Client: The target is a bacterial type II toxin-antitoxin system YafQ family toxin: MGGKDAEKIKDVIRKLINEEKLDERYKDHPLRGDYKGCRDCHIESDWILLYRIYENQIQFLRTGTHSDLFR

The starting antibody Fv, with heavy (HC) and light (LC) chains each numbered sequentially, is: VH: EVQLVESGPALVKPTQTLTLTCSFSGFSLSNKLVYFSWIRQPPGKALEWLALIIGGKQFKYITYSSSLKTRLTISKDTSKSQVVLTMTNMDPVDTATYYCARPENDLPIFLFENVLWGRGTLVTVSS VL: QPVLTQPPSASGTPGQRVTISCSGSSSNTISGFVSWYQQVPGTAPKLLIYGGTSRASGVPDRFSGSKSATSASLAISGLQSEDEADYYCAAEYFSDTILVVFGGGTKLTVL

Predicted structure:
């Protein structure tokens, strides 16, 4: 399946840029282990964005379904 | 009244690094995002998007054209209301008019009532 | 890499309606937020349509946009000689980052 609708990603970017909390529906939370320092955000129920903020830059690291990213 | 002004060299030799600056006049960035794209257009050819920066008071998001990302750096100068584009290893095929552009308002991501473009600056790459 | 395809040219006579298409590939579906730009030779582009269907400030209502999942169209009704220009669509895509893509442009001739 190709890329996701960029509008939800832009909404996440806008909120992070403005230092606002992401809506509860995104289930935004920190990660542990190999992805320590990164966060998991659910763009859609089956579409996950792994991201971090590093040196004040929002960086997208990976995207995909839960099985794609975690097994 | 509201203007974006691109500045930089008109002539660059092959292999040199190009630095372009986009400056604003006629409005304040108080409570507005640094939200800019760079676009270029070779003579007689199509528009080509190069880079995007969205920056708030502290955090920023940056993205680049896939084919050019290893040659491009976009940054903001927080004190000067300027956006800077650097492009390394210039080649004659990079001869183009370079534009900066931004939405007029920092509305939600779907609602740009207008987009402001600079006049563009022609950069010629020749030995 | 995403590609937006436009016809290289279009033409019409004054008073007619002309449409210009913009197509993405099946693997690079167009976002619902396609923009259209007019460029008179020697000048910077001007936004006509944003969000696929909304007119930018100051754009006459004879310019209209429509969209689907894989394509968009710009329509110009009541064609006028000053509409002779190049027209570009642009869209945003997301894969692992946001990318912006312009179509190849359409040269509109008013006969």
């Amino acid at each position: 399946m190709g890329g996701k609708d960029a509008e939800k990603i832009k909404d996440v970017i806008r909120k992070l840029i403005n230092e606002e909390k992401l809506d509860e529906r995104y289930k935004d939370h920190p990660l542990r282990g190999d992805y320590k320092g990164c966060r998991d955000c659910h763009i859609e129920s089956d579409w996950i964005l792994l991201y971090r903020i590093y040196e004040n830059q929002i960086q997208f690291l990976r995207t995909g379904t839960h099985s794609d990213l975690f097994r | 009244e509201v203007q974006l002004v691109e500045s930089g060299p008109a002539l660059v030799k092959p292999t040199q690094t190009l630095t372009l600056t986009c400056s604003f006049s006629g409005f304040s960035l108080s409570n507005k995002l640094v939200y800019f794209s760079w676009i270029r257009q070779p003579p007689g050819k199509a528009l080509e998007w190069l880079a995007l920066i969205i920056g708030g008071k502290q955090f920023k998001y940056i993205t680049y054209s896939s084919s050019l990302k290893t040659r491009l750096t976009i940054s903001k100068d927080t004190s000067k209301s300027q956006v800077v584009l650097t492009m390394t290893n210039m080649d004659p095929v990079d001869t183009a008019t370079y534009y900066c552009a931004r939405p007029e308002n920092d509305l939600p991501i779907f609602l740009f009532e207008n987009v402001l473009w600079g006049r563009g600056t022609l950069v010629t790459v020749s030995s | 890499q995403p590609v937006l395809t436009q016809p290289p040219s279009a033409s019409g006579t004054p008073g007619q309606r002309v449409t210009i298409s913009c197509s993405g590939s099946s693997s690079n579906t167009i976002s619902g937020f396609v923009s259209w730009y007019q460029q008179v030779p020697g000048t910077a582009p001007k936004l006509l349509i944003y969000g696929g269907t909304s007119r930018a400030s100051g754009v006459p209502d004879r310019f209209s946009g429509s969209k689907s999942a894989t394509s968009a169209s710009l329509a110009i009704s009541g064609l006028q000689s000053e509409d002779e220009a190049d027209y570009y669509c642009a869209a945003e895509y997301f894969s692992d980052t946001i990318l912006v893509v312009f179509g190849g442009g359409t040269k509109l001739t008013v006969l």

Consultant: All structures and binding effects discussed here are inferred by computation, not observed in experiments.

Client: What happens with HC Tyr61Arg, HC Phe110Met and LC Glu92Asp together?

Consultant: Computed binding goes down sharply. In the starting design, our template, HC Tyr61 rests against target Ile13, Ile58 and Phe60, HC Phe110 grazes target Glu7, and LC Glu92 forms a salt bridge with target Lys10. The mutant cannot be placed reliably. Arginine may suit that hydrophobic patch poorly, and aspartate may fall short of the lysine, but the effects cannot be separated.

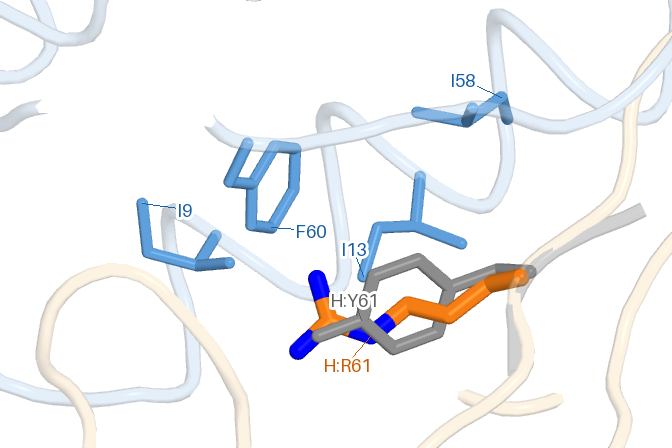
HC Tyr61Arg overlaid on the template's pose, with the old side chain gray, the new one orange, and target Ile9, Ile13, Ile58 and Phe60 blue. These views use one predicted model apiece and draw its polar contacts as dashes; the description keeps to bonds found in a majority of the models.

Client: How about LC Gly32Tyr?

Consultant: It is predicted to be severely damaging. The glycine has no lasting target contact, and the mutant has no dependable pose, so contacts don't explain this. Perhaps the loop needs glycine's flexibility or lacks room for a ring.

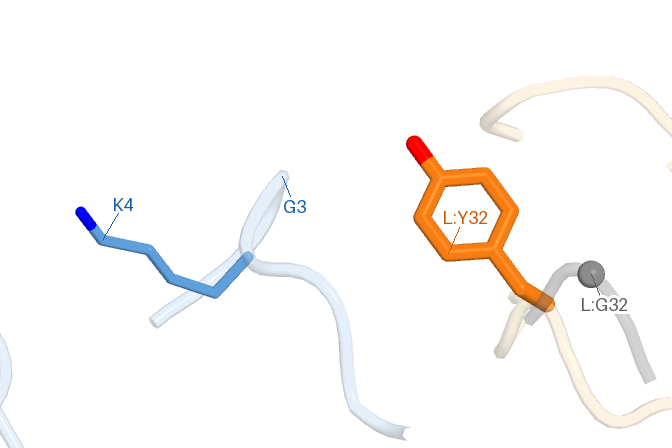
LC Gly32Tyr with target Gly3 and Lys4.

Client: And HC Ile54Tyr?

Consultant: Computed binding goes far down. The isoleucine lies against Ile17 on a target helix, whereas with tyrosine no convincing complex emerges. Either the ring's bulk or its polar hydroxyl could be responsible.

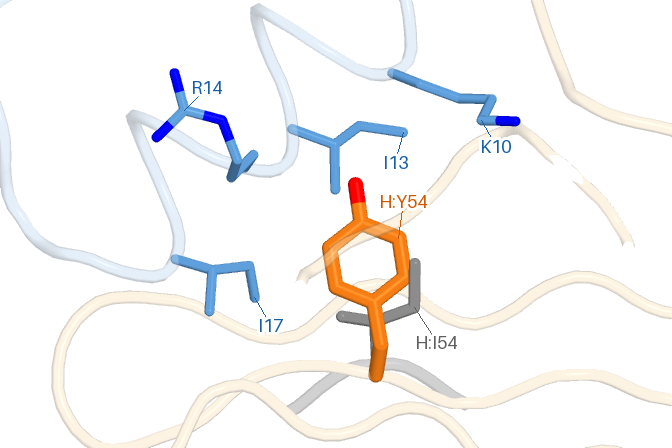
HC Ile54Tyr overlaid on the template's pose, with target Lys10, Ile13, Arg14 and Ile17.

Client: What does HC Ile54Phe do?

Consultant: This too is predicted to be strongly damaging. The packing against target Ile17 again gives way to an uncertain pose. Phenylalanine has no hydroxyl, which points to size or shape as the problem.

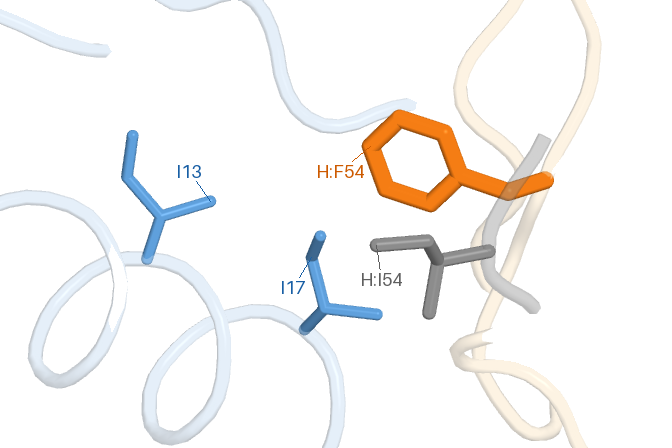
HC Ile54Phe with target Ile13 and Ile17.

Client: What about LC Ser31Thr?

Consultant: It is predicted to be tolerated, without benefit, so the template stays. The serine's faint contacts with target Asp5 and Glu7 disappear, suggesting they matter little. Elsewhere, HC Leu111 meets target Lys10, and LC Glu92 is no longer near the like-charged target Glu7.

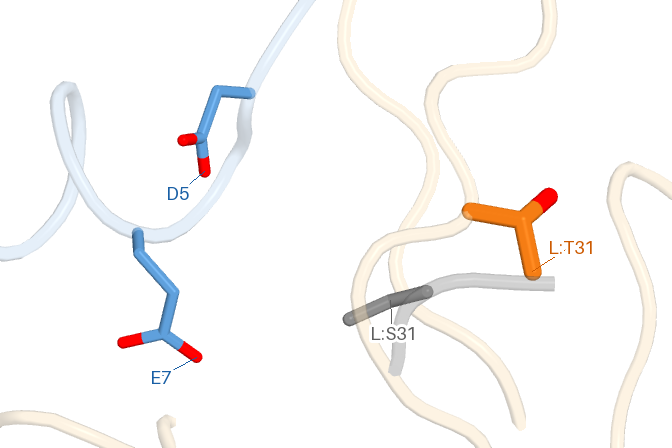
LC Ser31Thr with target Asp5 and Glu7.

Client: How do HC Phe59Val, LC Phe94Tyr and LC Asp96Asn fare together?

Consultant: Computed binding goes down steeply. In the template, HC Phe59 contacts target Glu19, Ile53 and Asn56, LC Phe94 sits against target Ala6, Ile9, Phe60 and Thr63, and LC Asp96 brushes target Phe60. The mutant has no trustworthy pose. Removing one ring or adding a hydroxyl to the other could spoil the packing, though no single mutation can be blamed.

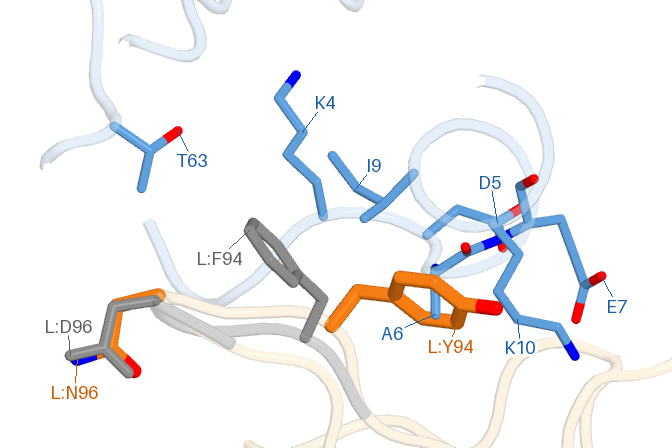
LC Phe94Tyr and Asp96Asn overlaid on the template's pose, with target residues including Ala6, Ile9 and Thr63.

Client: And HC Phe59Leu alone?

Consultant: That mutation is predicted to be damaging. Leucine still reaches target Glu19, Ile53 and Asn56, but the pose shifts, and packing is lost between LC Phe33 and target Glu7 and between LC Glu92 and target Lys10. The larger, flat ring may help position the whole antibody.

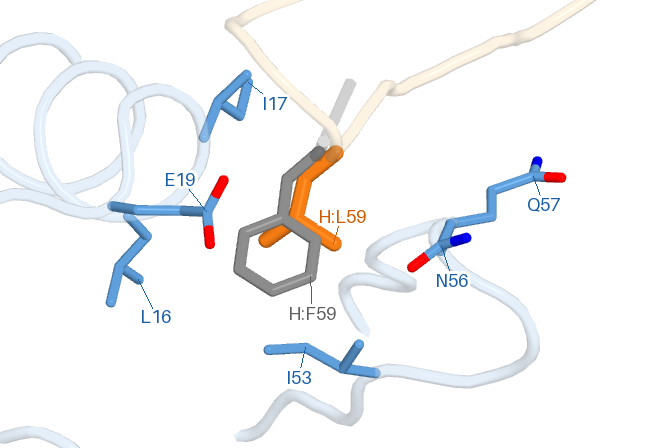
HC Phe59Leu with target residues including Glu19, Ile53 and Asn56.

Client: What comes of LC Tyr93Phe?

Consultant: Computed binding is essentially unchanged. Neither ring makes steady contact with the target, so the hydroxyl seems dispensable. LC Ile98 stops packing against target Lys10, and LC Glu92 parts from target Glu7. The template keeps its tyrosine.

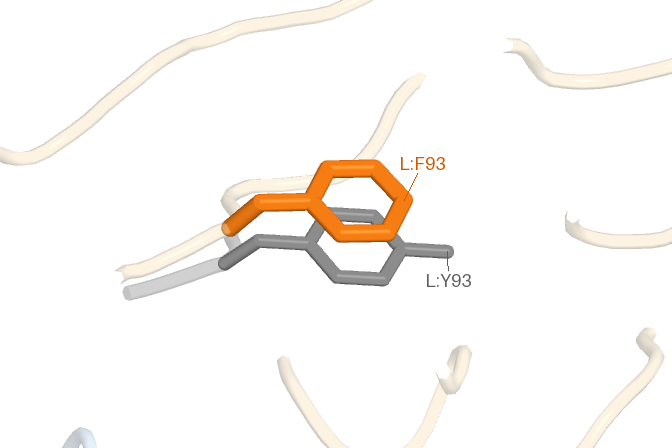
LC Tyr93Phe, with no target residue close enough to draw.

Client: What about HC Phe110Asn, in CDR-H3?

Consultant: It is predicted to be tolerated, but brings no gain and isn't kept. A glancing contact with target Glu7 becomes one with target Lys10, against which HC Leu111 now packs. Such a loosely engaged position apparently accepts a smaller, polar residue.

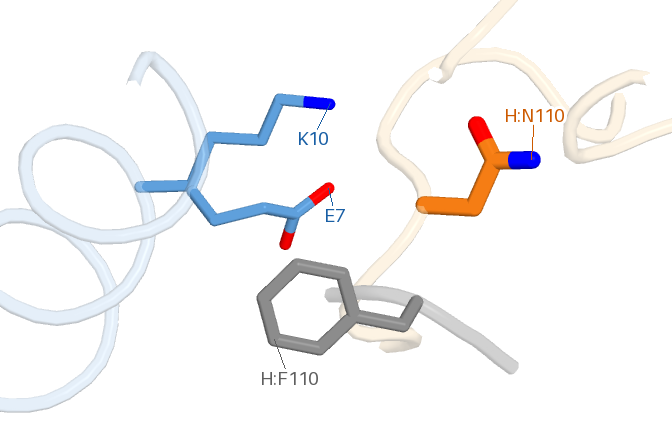
HC Phe110Asn with target Glu7 and Lys10.

Client: And HC Gln58Ala?

Consultant: Computed binding goes down. Both residues only skim target Glu19 and Asn56, so local contacts offer little explanation, although LC Ile98 loses its packing against target Lys10. Glutamine's longer, polar side chain may better suit these polar loop residues.

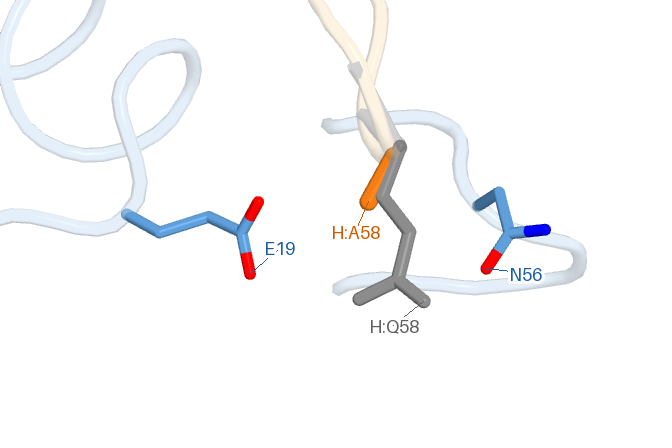
HC Gln58Ala with target Glu19 and Asn56.

Client: How does HC Ile54Val fare?

Consultant: It is predicted to be highly damaging. Valine is just one carbon smaller than the isoleucine that meets target Ile17, yet the complex no longer models reliably. Since both larger rings also fare badly, this site seems to need a close match in shape, beyond mere hydrophobicity.

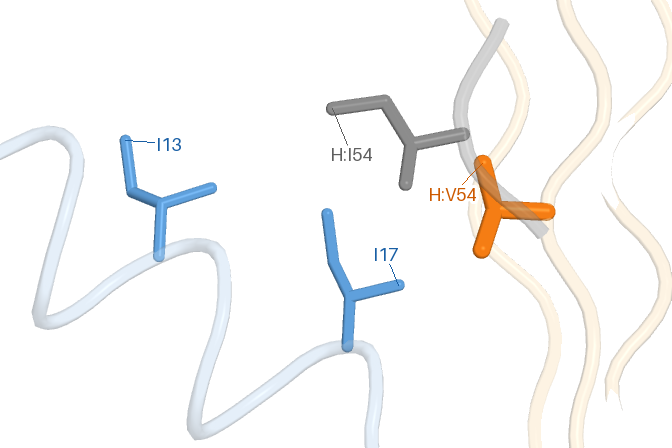
HC Ile54Val with target Ile13 and Ile17.

Client: What if HC Gly55Met, HC Tyr61Phe and LC Phe94His are combined?

Consultant: Computed binding holds about level, and the template stands. HC Met55 only grazes target Ile17, as glycine does. HC Phe61 keeps the tyrosine's contacts with target Ile13, Ile58 and Phe60, suggesting that the ring does the packing. LC His94 retains target Ala6 and adds Met1, but gives up Ile9, Phe60 and Thr63. Meanwhile, HC Leu107 reaches target Arg14, and LC Ile98 trades target Ile9 and Lys10 for Phe60. Gains may be offsetting losses.

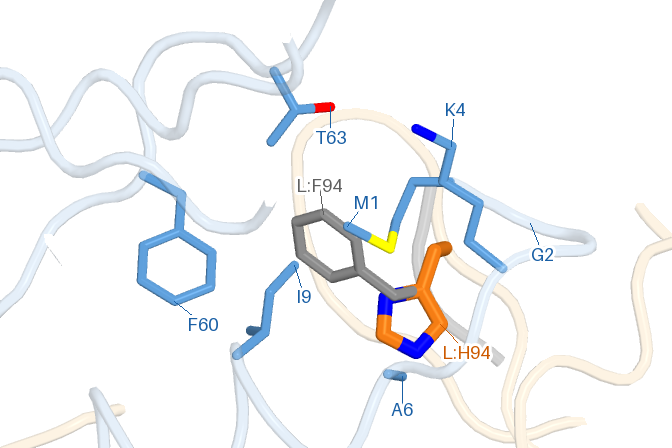
LC Phe94His with target residues including Met1, Ala6, Ile9 and Phe60.

Client: What does HC Lys60Tyr do?

Consultant: It is predicted to be advantageous, and this mutant becomes the template. The position keeps its backbone hydrogen bonds to the backbone of target Asn56 and Ile58, where a loop runs into a strand. Lysine packs against target Gln57, while tyrosine covers Asn56 too, which may explain the gain. LC Glu92 also parts from target Glu7, but that happens in neutral mutants as well.

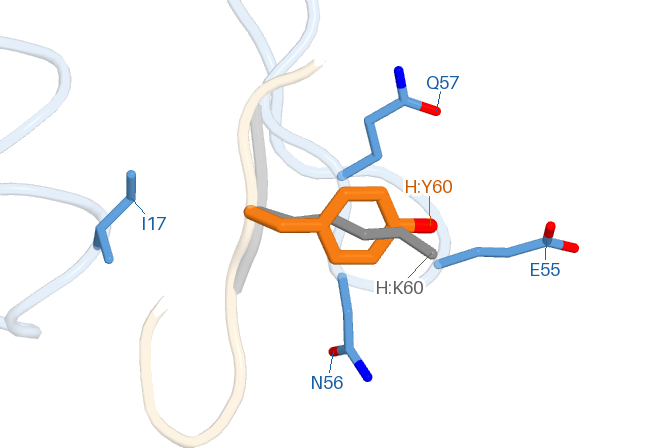
HC Lys60Tyr with target Ile17, Glu55, Asn56 and Gln57.

Client: And LC Phe33Lys?

Consultant: Computed binding goes up, so the lysine joins HC Tyr60 in the template. Phenylalanine simply leans on Glu7 of the target's helix, whereas lysine forms a salt bridge with it. A positive partner probably suits that carboxylate better, especially with the negative LC Glu92 close to it again.

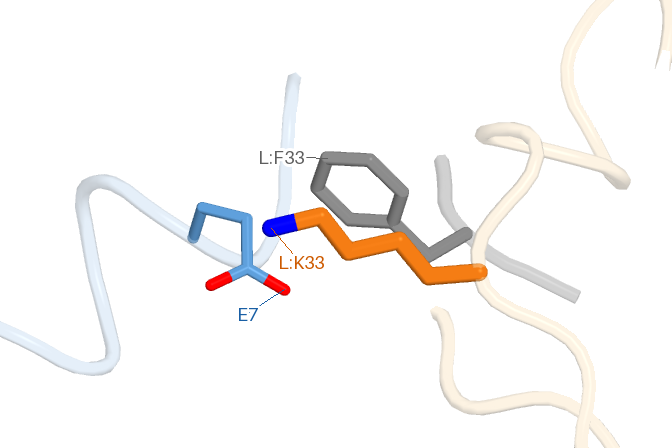
LC Phe33Lys with target Glu7.

Client: How about HC Tyr60Arg?

Consultant: The swap is predicted to be tolerated, with no clear gain, so tyrosine stays. Arginine preserves the backbone hydrogen bonds and the packing against target Asn56 and Gln57, and adds a hydrogen bond to the backbone of target Glu55. Covering Asn56, which the original lysine does not, may matter more than charge.

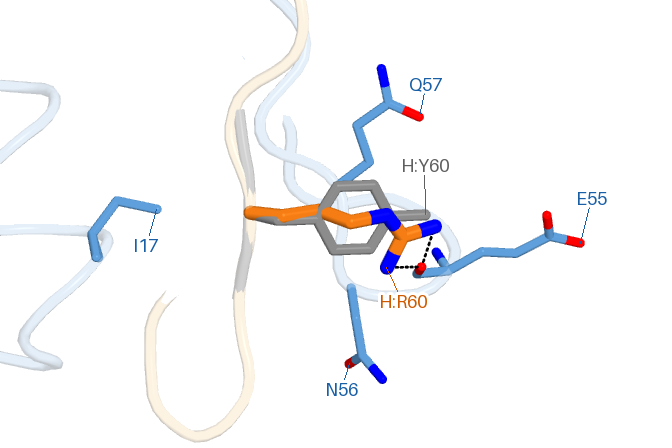
HC Tyr60Arg with target Ile17, Glu55, Asn56 and Gln57.

Client: What happens with HC Tyr35Glu, HC Ile109Gly and LC Asp96Glu?

Consultant: Together they are predicted to be advantageous, and all three enter the template. HC position 35 has no stable target contact either way. HC Ile109 packs against target Arg14, which glycine scarcely reaches, and LC Asp96's hydrogen bond to target Thr63 gives way to light contacts with target Phe60, Arg62 and Thr63. HC Leu33 gains packing against target Ile17, but the contacts don't really explain the improvement, and no one mutation can take the credit.

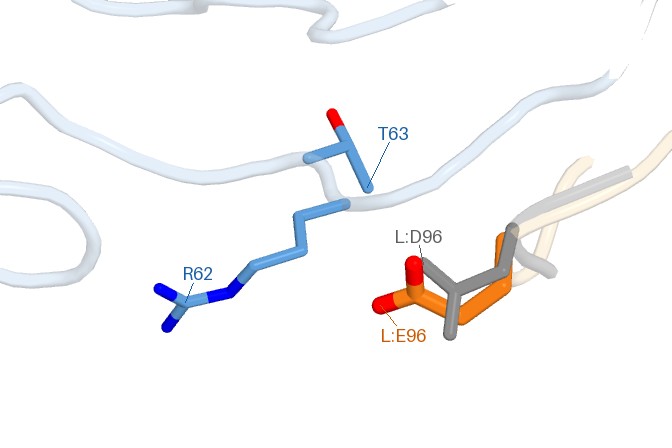
LC Asp96Glu with target Arg62 and Thr63.

Client: Which design comes out best overall?

Consultant: The one carrying HC Tyr35Glu, Lys60Tyr and Ile109Gly with LC Phe33Lys and Asp96Glu. Its computed binding is far above the starting design's, and its interface is confidently modelled. Its sequence is: VH: EVQLVESGPALVKPTQTLTLTCSFSGFSLSNKLVEFSWIRQPPGKALEWLALIIGGKQFYYITYSSSLKTRLTISKDTSKSQVVLTMTNMDPVDTATYYCARPENDLPGFLFENVLWGRGTLVTVSS VL: QPVLTQPPSASGTPGQRVTISCSGSSSNTISGKVSWYQQVPGTAPKLLIYGGTSRASGVPDRFSGSKSATSASLAISGLQSEDEADYYCAAEYFSETILVVFGGGTKLTVL

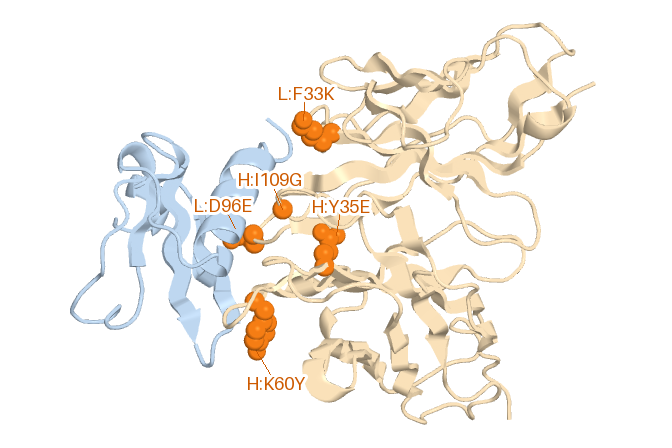
The whole final complex, with the target pale blue, the binder pale orange and side chains that differ from the start as orange spheres.

Client: So what does this target want from a binder?

Consultant: The predictions favor closely fitted hydrophobic packing, much of it from CDR-H2. That means isoleucine at HC 54 against target Ile17, phenylalanine at HC 59 against target Glu19, Ile53 and Asn56, and an aromatic ring at HC 61 over target Ile13, Ile58 and Phe60. LC Phe94 and Ile98 extend the packing around target Ile9.

They also favor tyrosine or arginine at HC 60, covering target Asn56 and Gln57 while the backbones pair, and glutamine at HC 58, which hydrogen-bonds to target Asn56 in the final model. Opposite charges appear to suit the helix: LC Glu92 pairs with target Lys10, and lysine is preferred to phenylalanine at LC 33, although its salt bridge to target Glu7 is not among the final contacts.

The predictions argue against rings or valine at HC 54, smaller side chains at HC 58 and 59, and tyrosine at LC 32. Arginine at HC 61 and aspartate at LC 92 are suspect too, though only on the evidence of a combined mutant.